The target is UPF0250 protein EOO69_08505.

Target sequence: MTDHNAQTLANTLAANNSVENPPLNEELWQFPMDYPIKLIGLAVPELRSEIEAILLKHFPDFDVNSIEVHPSSKGTYHSVRAHLRFENIEQVHALYADLKACEHIKTAL

Starting nanobody, numbered sequentially: EVQLVESGGGLVQAGESLRLSCAASGSTSDIFLTGWYRQPPGKQREGVAAILFESFINYAESVKGRFAISKANAKNTVYLQMNSLRPEDTAVYYCKVRTSSGAYWGQGTQVTVSS

Every structure and outcome here is computed by a prediction model, with no binding measured.

## Variant 1: F32Y

Problem: The binder's Phe32, in CDR1, rests against the target's helical Val92, His93 and Tyr96. What does F32Y do?

Solution: It is predicted to be helpful and becomes the reference. Tyr32 keeps that packing and hydrogen-bonds to His93, so the hydroxyl probably adds a polar anchor without sacrificing the ring's fit.

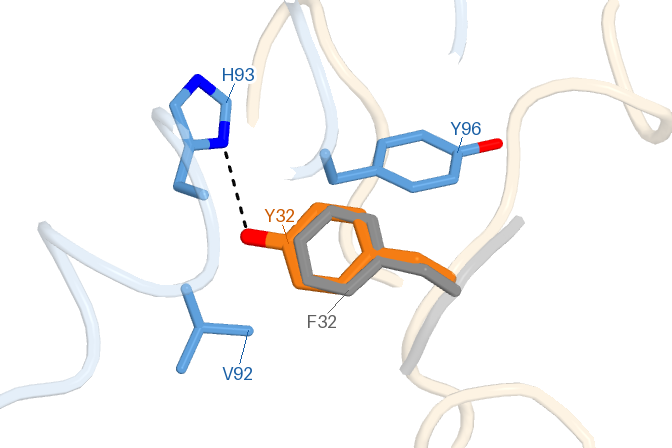
F32Y beside Val92, His93 and Tyr96, with the old side chain gray, the new one orange and target residues blue. Each close-up shows one of several predicted models, with close polar atoms joined by dashes; the discussion ignores those that don't recur across predictions.

## Variant 2: F56L

Problem: Phe56, in the binder's CDR2, lies against the target's Trp29 and Tyr35. How does F56L fare?

Solution: It ranks worse. Leu56 keeps both partners and reaches Met33, but the binder's Tyr32 and Leu52 lose contact with Val92 and Tyr35, respectively. The smaller side chain may loosen the surrounding fit.

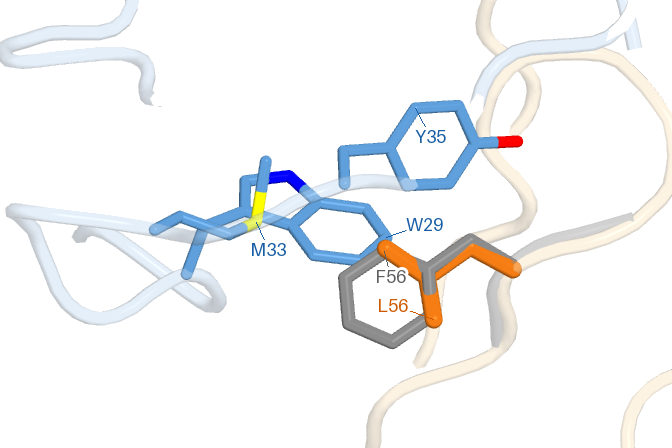
F56L near the target's Trp29, Met33 and Tyr35.

## Variant 3: F56L+N58Q+R98E

Problem: Near Phe56, the binder's Asn58 touches the target's Trp29 and hydrogen-bonds to its Leu28 backbone. Arg98, in CDR3, forms a salt bridge with Glu27 and touches Ile89. What follows from F56L+N58Q+R98E?

Solution: This variant is less likely to bind, by the model. Leu56 keeps its partners, Gln58 packs against Leu28 and Trp29 without the hydrogen bond, and Glu98 has no stable contact. The lost polar links may contribute, though F56L is already unfavorable alone.

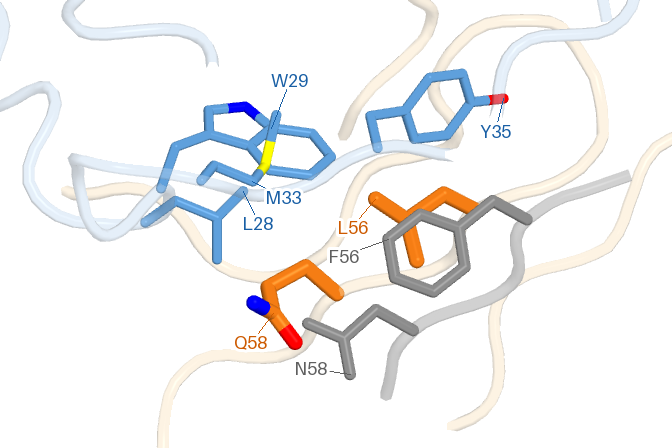
F56L and N58Q with the target's Leu28, Trp29, Met33 and Tyr35.

## Variant 4: I51S+F53L

Problem: In CDR2, Ile51 only grazes the target's Trp29, while Phe53 nestles among its Tyr35, Ile37, Val92, Tyr96, Ala108 and Leu109. What about I51S+F53L?

Solution: The pair ranks far worse. Ser51 remains marginal, and Leu53 loses Val92 and Ala108. Leucine probably underfills this hydrophobic pocket between strands and helix, though Ser51 could also unsettle the binder's loop.

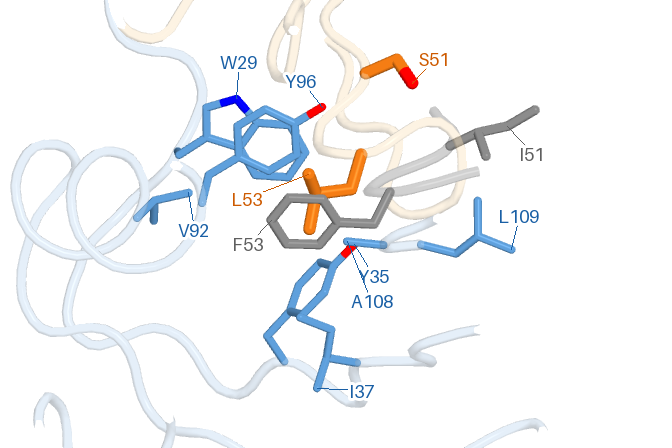
I51S+F53L with target residues including Trp29, Tyr35, Val92 and Ala108.

## Variant 5: R98E

Problem: The binder's Arg98 pairs with the target's Glu27 and touches Ile89. What does R98E do alone?

Solution: The charge reversal is predicted to be harmful. Glu98 hydrogen-bonds to the target's Asn25 instead. In this pose, it likely costs a useful salt bridge and brings like charges together.

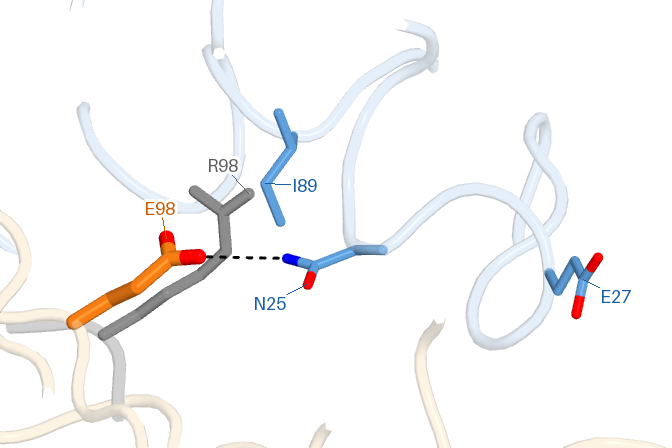
R98E with the target's Asn25, Glu27 and Ile89.

## Variant 6: I31P

Problem: Ile31, in CDR1, just brushes the target's Tyr96. Does I31P matter?

Solution: The variant ranks worse. Pro31 has no lasting contact, and the binder shifts, losing its Ser29 backbone bond to Lys100 and its Arg98 bridge to Glu27. Proline's restricted backbone may reshape the loop.

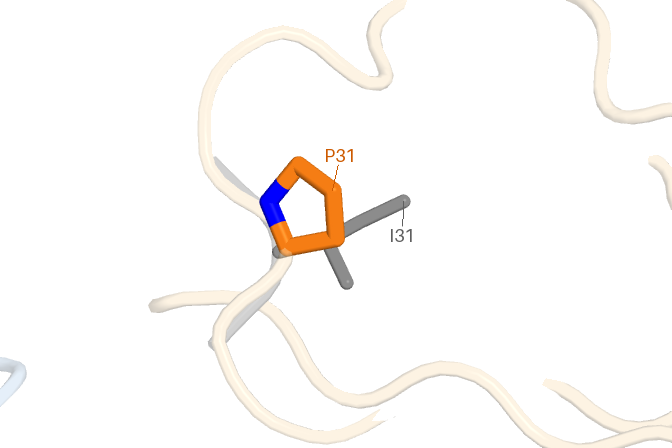
I31P, with no target residue near enough to draw.

## Variant 7: L52I+F56L+N58Q

Problem: The binder's Leu52 and Phe56 both contact the target's Trp29 and Tyr35, and Asn58 bonds to its Leu28 backbone. How does L52I+F56L+N58Q fare?

Solution: It is more likely to bind, by the model, and becomes the reference. In a shifted pose, Ile52 touches Trp29 and Val92; Leu56 meets Met33, Tyr35 and Phe86; and Gln58 covers Leu28, Trp29 and Met33. The binder's Asp30 gains a salt bridge to Lys100, and its Glu54 backbone bonds to Tyr35. Since F56L alone ranks worse, the benefit seems to depend on its companions and the new seating.

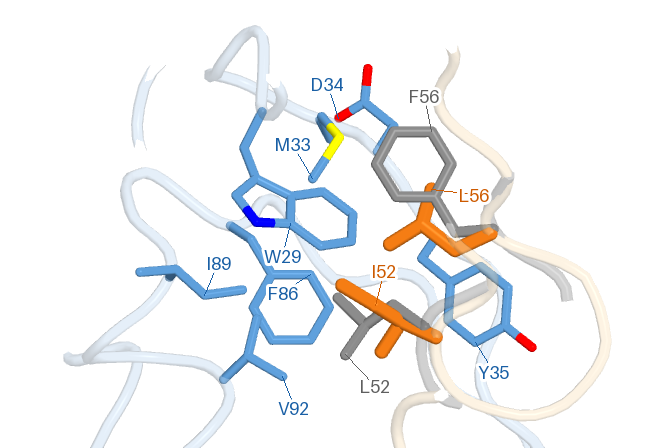
L52I and F56L with target residues including Trp29, Met33, Tyr35 and Phe86.

## Variant 8: T34S+R98E

Problem: Thr34, in CDR1, has no steady partner, and Arg98 now packs against and hydrogen-bonds to the target's His93. What comes of T34S+R98E?

Solution: The pair ranks better and is carried forward as the reference. Ser34 stays off the target, and Glu98 keeps only the packing on His93. These contacts do not explain the gain. Unlike in variant 5, however, there is no Glu27 salt bridge to lose, which may make glutamate acceptable.

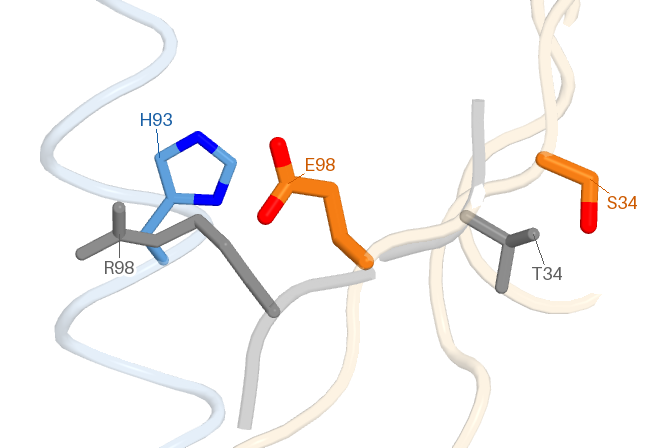
T34S+R98E with the target's His93.

## Variant 9: L33F+F53L+Q58V

Problem: The binder's Leu33 touches the target's Trp29, Phe53 fills its pocket, and Gln58 now also bonds to its Gln30 backbone. What is the effect of L33F+F53L+Q58V?

Solution: The set is predicted to be very harmful. The binder moves: Phe33 adds contact with Leu28, Val58 cannot supply the hydrogen bond, and Leu53 leaves Ile37, Val92, Ala108 and Leu109. Losing the pocket is a plausible cause, though no substitution is isolated.

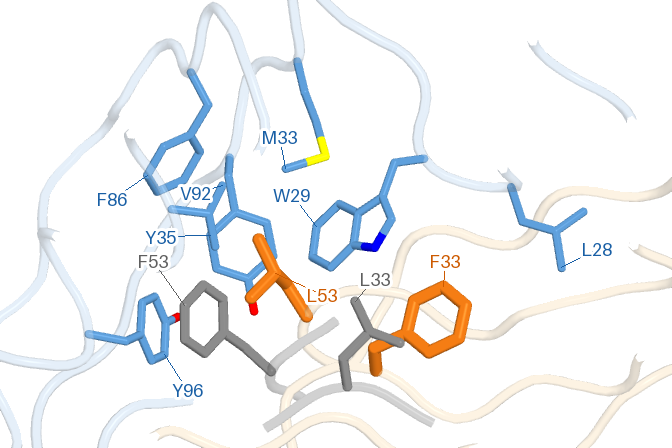
L33F and F53L with target residues including Leu28, Trp29, Tyr35 and Val92.

## Variant 10: F53L+S55F+E98K

Problem: Beside the binder's Phe53, Ser55 bonds through its backbone to the target's Tyr35, while Glu98 touches His93. What happens with F53L+S55F+E98K?

Solution: The variant ranks far worse. Phe55 takes over much of the pocket, Leu53 moves to His93 and Tyr96, and Lys98 disengages. The binder's Asp30 loses its bonds to Tyr96, suggesting that filling the pocket from another position pulls CDR1 out of place.

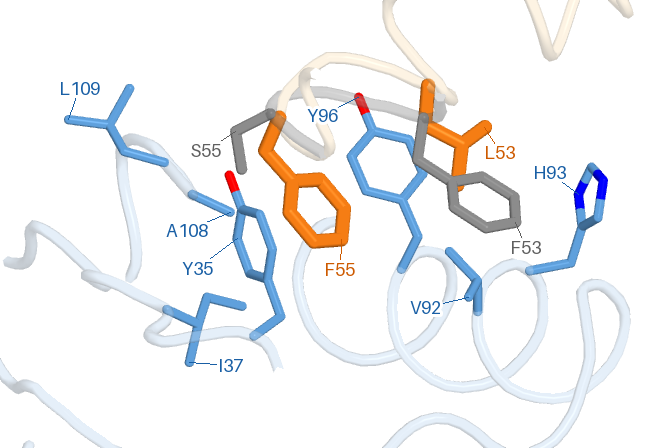
F53L and S55F with target residues including Tyr35, Ile37, His93 and Tyr96.

## Variant 11: A103S

Problem: Ala103, in CDR3, makes no consistent contact with the target. What does A103S change?

Solution: It is predicted to be harmless, ranking about the same, and the reference stays. Ser103 finds no steady partner either, so its hydroxyl probably has little to offer.

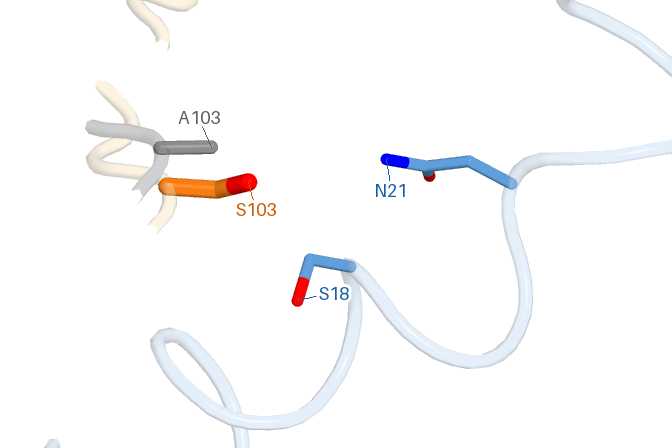
A103S with the target's Ser18 and Asn21.

## Variant 12: S55D+L56F+A103S

Problem: The binder's Ser55 bonds to the target's Tyr35, Leu56 lies against Met33 and Tyr35, and Ala103 is free. How does S55D+L56F+A103S compare?

Solution: By the model, it is less likely to bind. Asp55 loses the backbone bond, Phe56 gains no partners, and Ser103 remains free. Because A103S is neutral alone, the CDR2 changes are the likelier cause, perhaps through placing an acid near the target's Asp34.

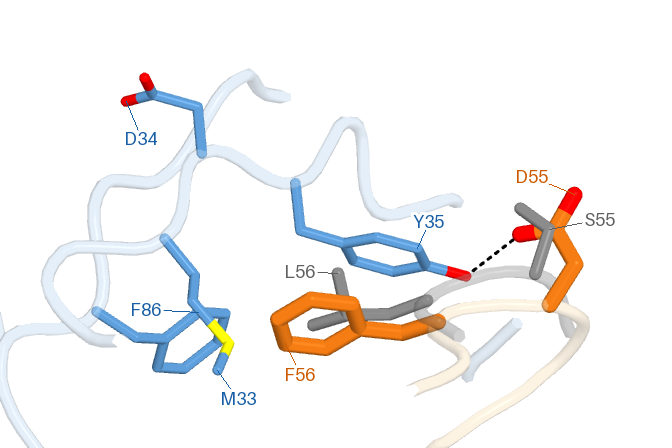
S55D and L56F with the target's Met33, Asp34, Tyr35 and Phe86.

## Variant 13: Y32S+E98F

Problem: The binder's Tyr32 covers the target's Val92, His93 and Tyr96, and Glu98 also touches His93. What does Y32S+E98F do?

Solution: It ranks far worse. Ser32 still hydrogen-bonds to His93 but loses Val92, while Phe98 packs on His93. The pose shifts, breaking the bonds from the binder's Asp30 to Tyr96. A hydroxyl without the ring may be too little, although Phe98 could share the blame.

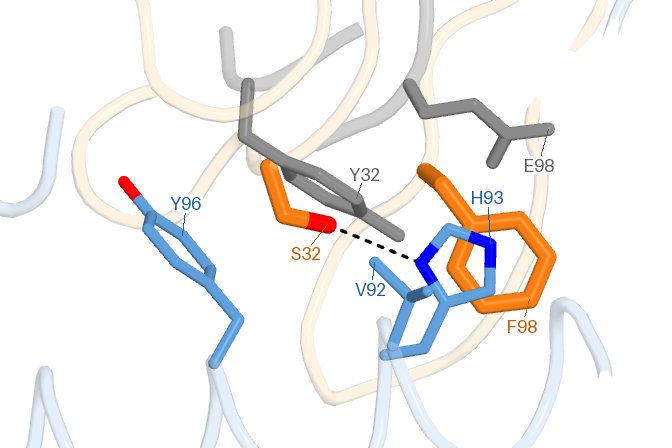
Y32S+E98F with the target's Val92, His93 and Tyr96.

## Variant 14: A103G

Problem: The binder's Ala103 has no regular partner. Does removing its methyl group with A103G matter?

Solution: The ranking is about level, and the reference is kept. Gly103 also stays clear of the target, suggesting that small residues are interchangeable here.

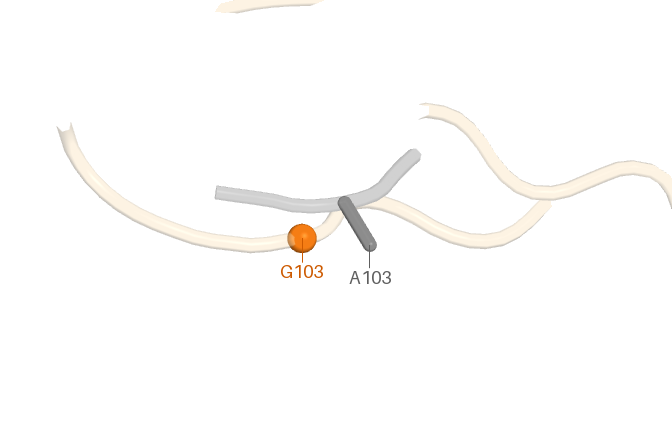
A103G, with no target residue within drawing range.

## Variant 15: I52F+L56Y

Problem: The binder's Ile52 rests on the target's Trp29, and Leu56 on Met33 and Tyr35. How does I52F+L56Y fare?

Solution: The model makes it much less likely to bind. Phe52 spreads across Trp29, Met33, Tyr35, Phe86 and Val92, while Tyr56 trades Met33 for Trp29. The binder shifts, its Phe53 losing Phe86 and its Glu54 the bond to Tyr35. The added bulk probably displaces well-placed neighbors.

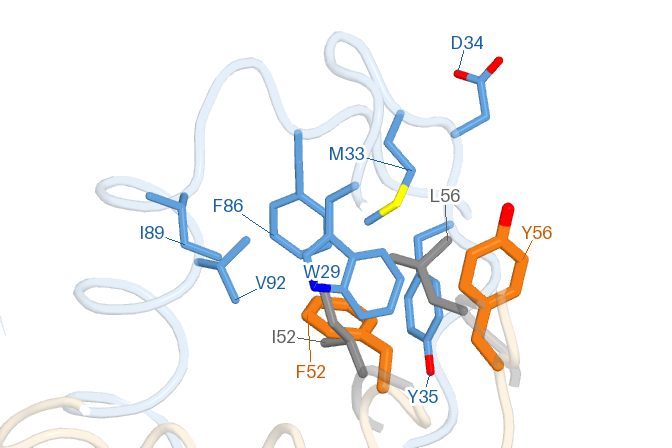
I52F+L56Y with target residues including Trp29, Met33, Tyr35 and Phe86.

## Variant 16: D30S+Y32N+L56T

Problem: The binder's Asp30 bonds to the target's Tyr96 and Lys100, Tyr32 covers the same helix, and Leu56 touches Met33 and Tyr35. What results from D30S+Y32N+L56T?

Solution: The combination is predicted to be very harmful. Ser30 scarcely reaches Lys100, Asn32 keeps the His93 bond but loses Val92, and Thr56 loses Met33. As the pose shifts, the binder's Glu54 and Ser55 release Tyr35. Both helix and strand contacts seem to suffer.

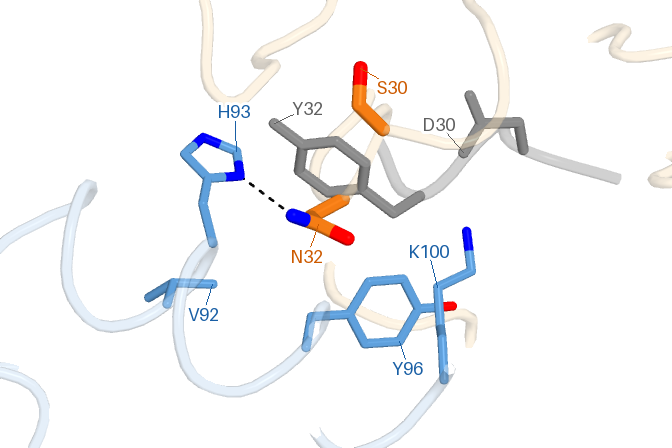
D30S and Y32N with the target's Val92, His93, Tyr96 and Lys100.

## Variant 17: F53L+L56F

Problem: The binder's Phe53 occupies the pocket, with Leu56 nearby on the target's Met33 and Tyr35. What if they swap, as F53L+L56F?

Solution: The swap ranks far worse, and the model cannot place the binder reliably. No new contacts can be trusted, but the result fits a need for the ring at position 53 specifically.

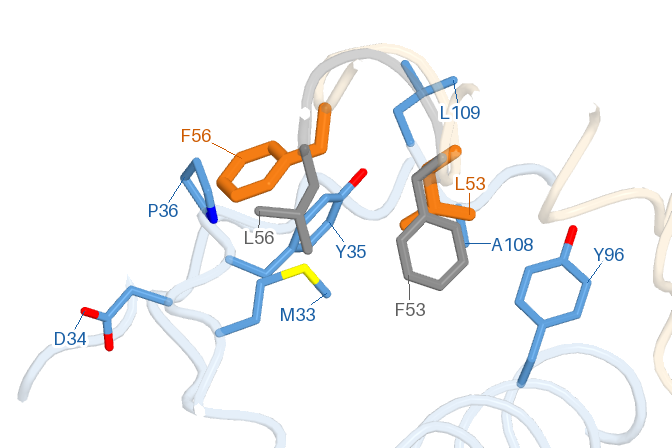
F53L+L56F with target residues including Met33, Tyr35, Tyr96 and Leu109.

## Variant 18: D30T+S55Y+S100I

Problem: The binder's Asp30 and its CDR3 Ser100 both contact the target's Tyr96 and Lys100, and Ser55 bonds to Tyr35. What does D30T+S55Y+S100I do?

Solution: This variant is far less likely to bind, by the model, and its placement is uncertain. Losing the acid and enlarging both serines could each interfere, but their effects cannot be separated.

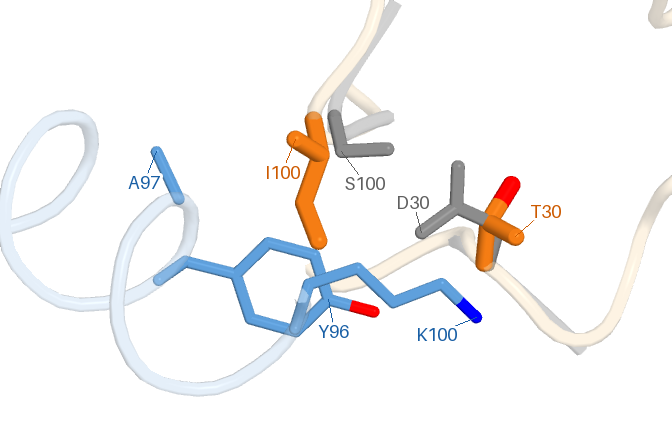
D30T and S100I with the target's Tyr96, Ala97 and Lys100.

## What the predictions favor

The best design is variant 8, carrying F32Y+T34S+L52I+F56L+N58Q+R98E. It ranks far better than the start, with a confidently predicted interface.

Final sequence: EVQLVESGGGLVQAGESLRLSCAASGSTSDIYLSGWYRQPPGKQREGVAAIIFESLIQYAESVKGRFAISKANAKNTVYLQMNSLRPEDTAVYYCKVETSSGAYWGQGTQVTVSS

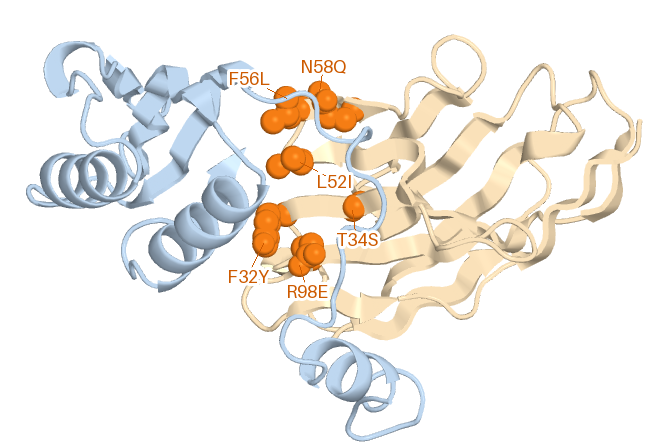
The final complex, with the target pale blue, the binder pale orange and substituted side chains as orange spheres.

The predictions favor phenylalanine at binder position 53, filling the target's pocket of Tyr35, Ile37, Phe86, Val92, Ala108 and Leu109. Along the target's helix, they favor tyrosine at binder position 32, to pack and bond to His93, and aspartate at 30, to engage Tyr96 and Lys100.

Around the target's Trp29, Met33 and Tyr35, the preferred arrangement combines the binder's aliphatic Leu33, Ile52 and Leu56 with Gln58, while the backbones of Glu54 and Ser55 bond to Tyr35. The best charge at binder position 98 appears to depend on the pose, and 103 tolerates small residues.

The model disfavors proline at binder position 31. It also disfavors every tested combination that puts leucine at 53, removes the ring at 32 or the acid at 30, replaces Ser55, or adds rings at both 52 and 56, though these substitutions are never tested singly.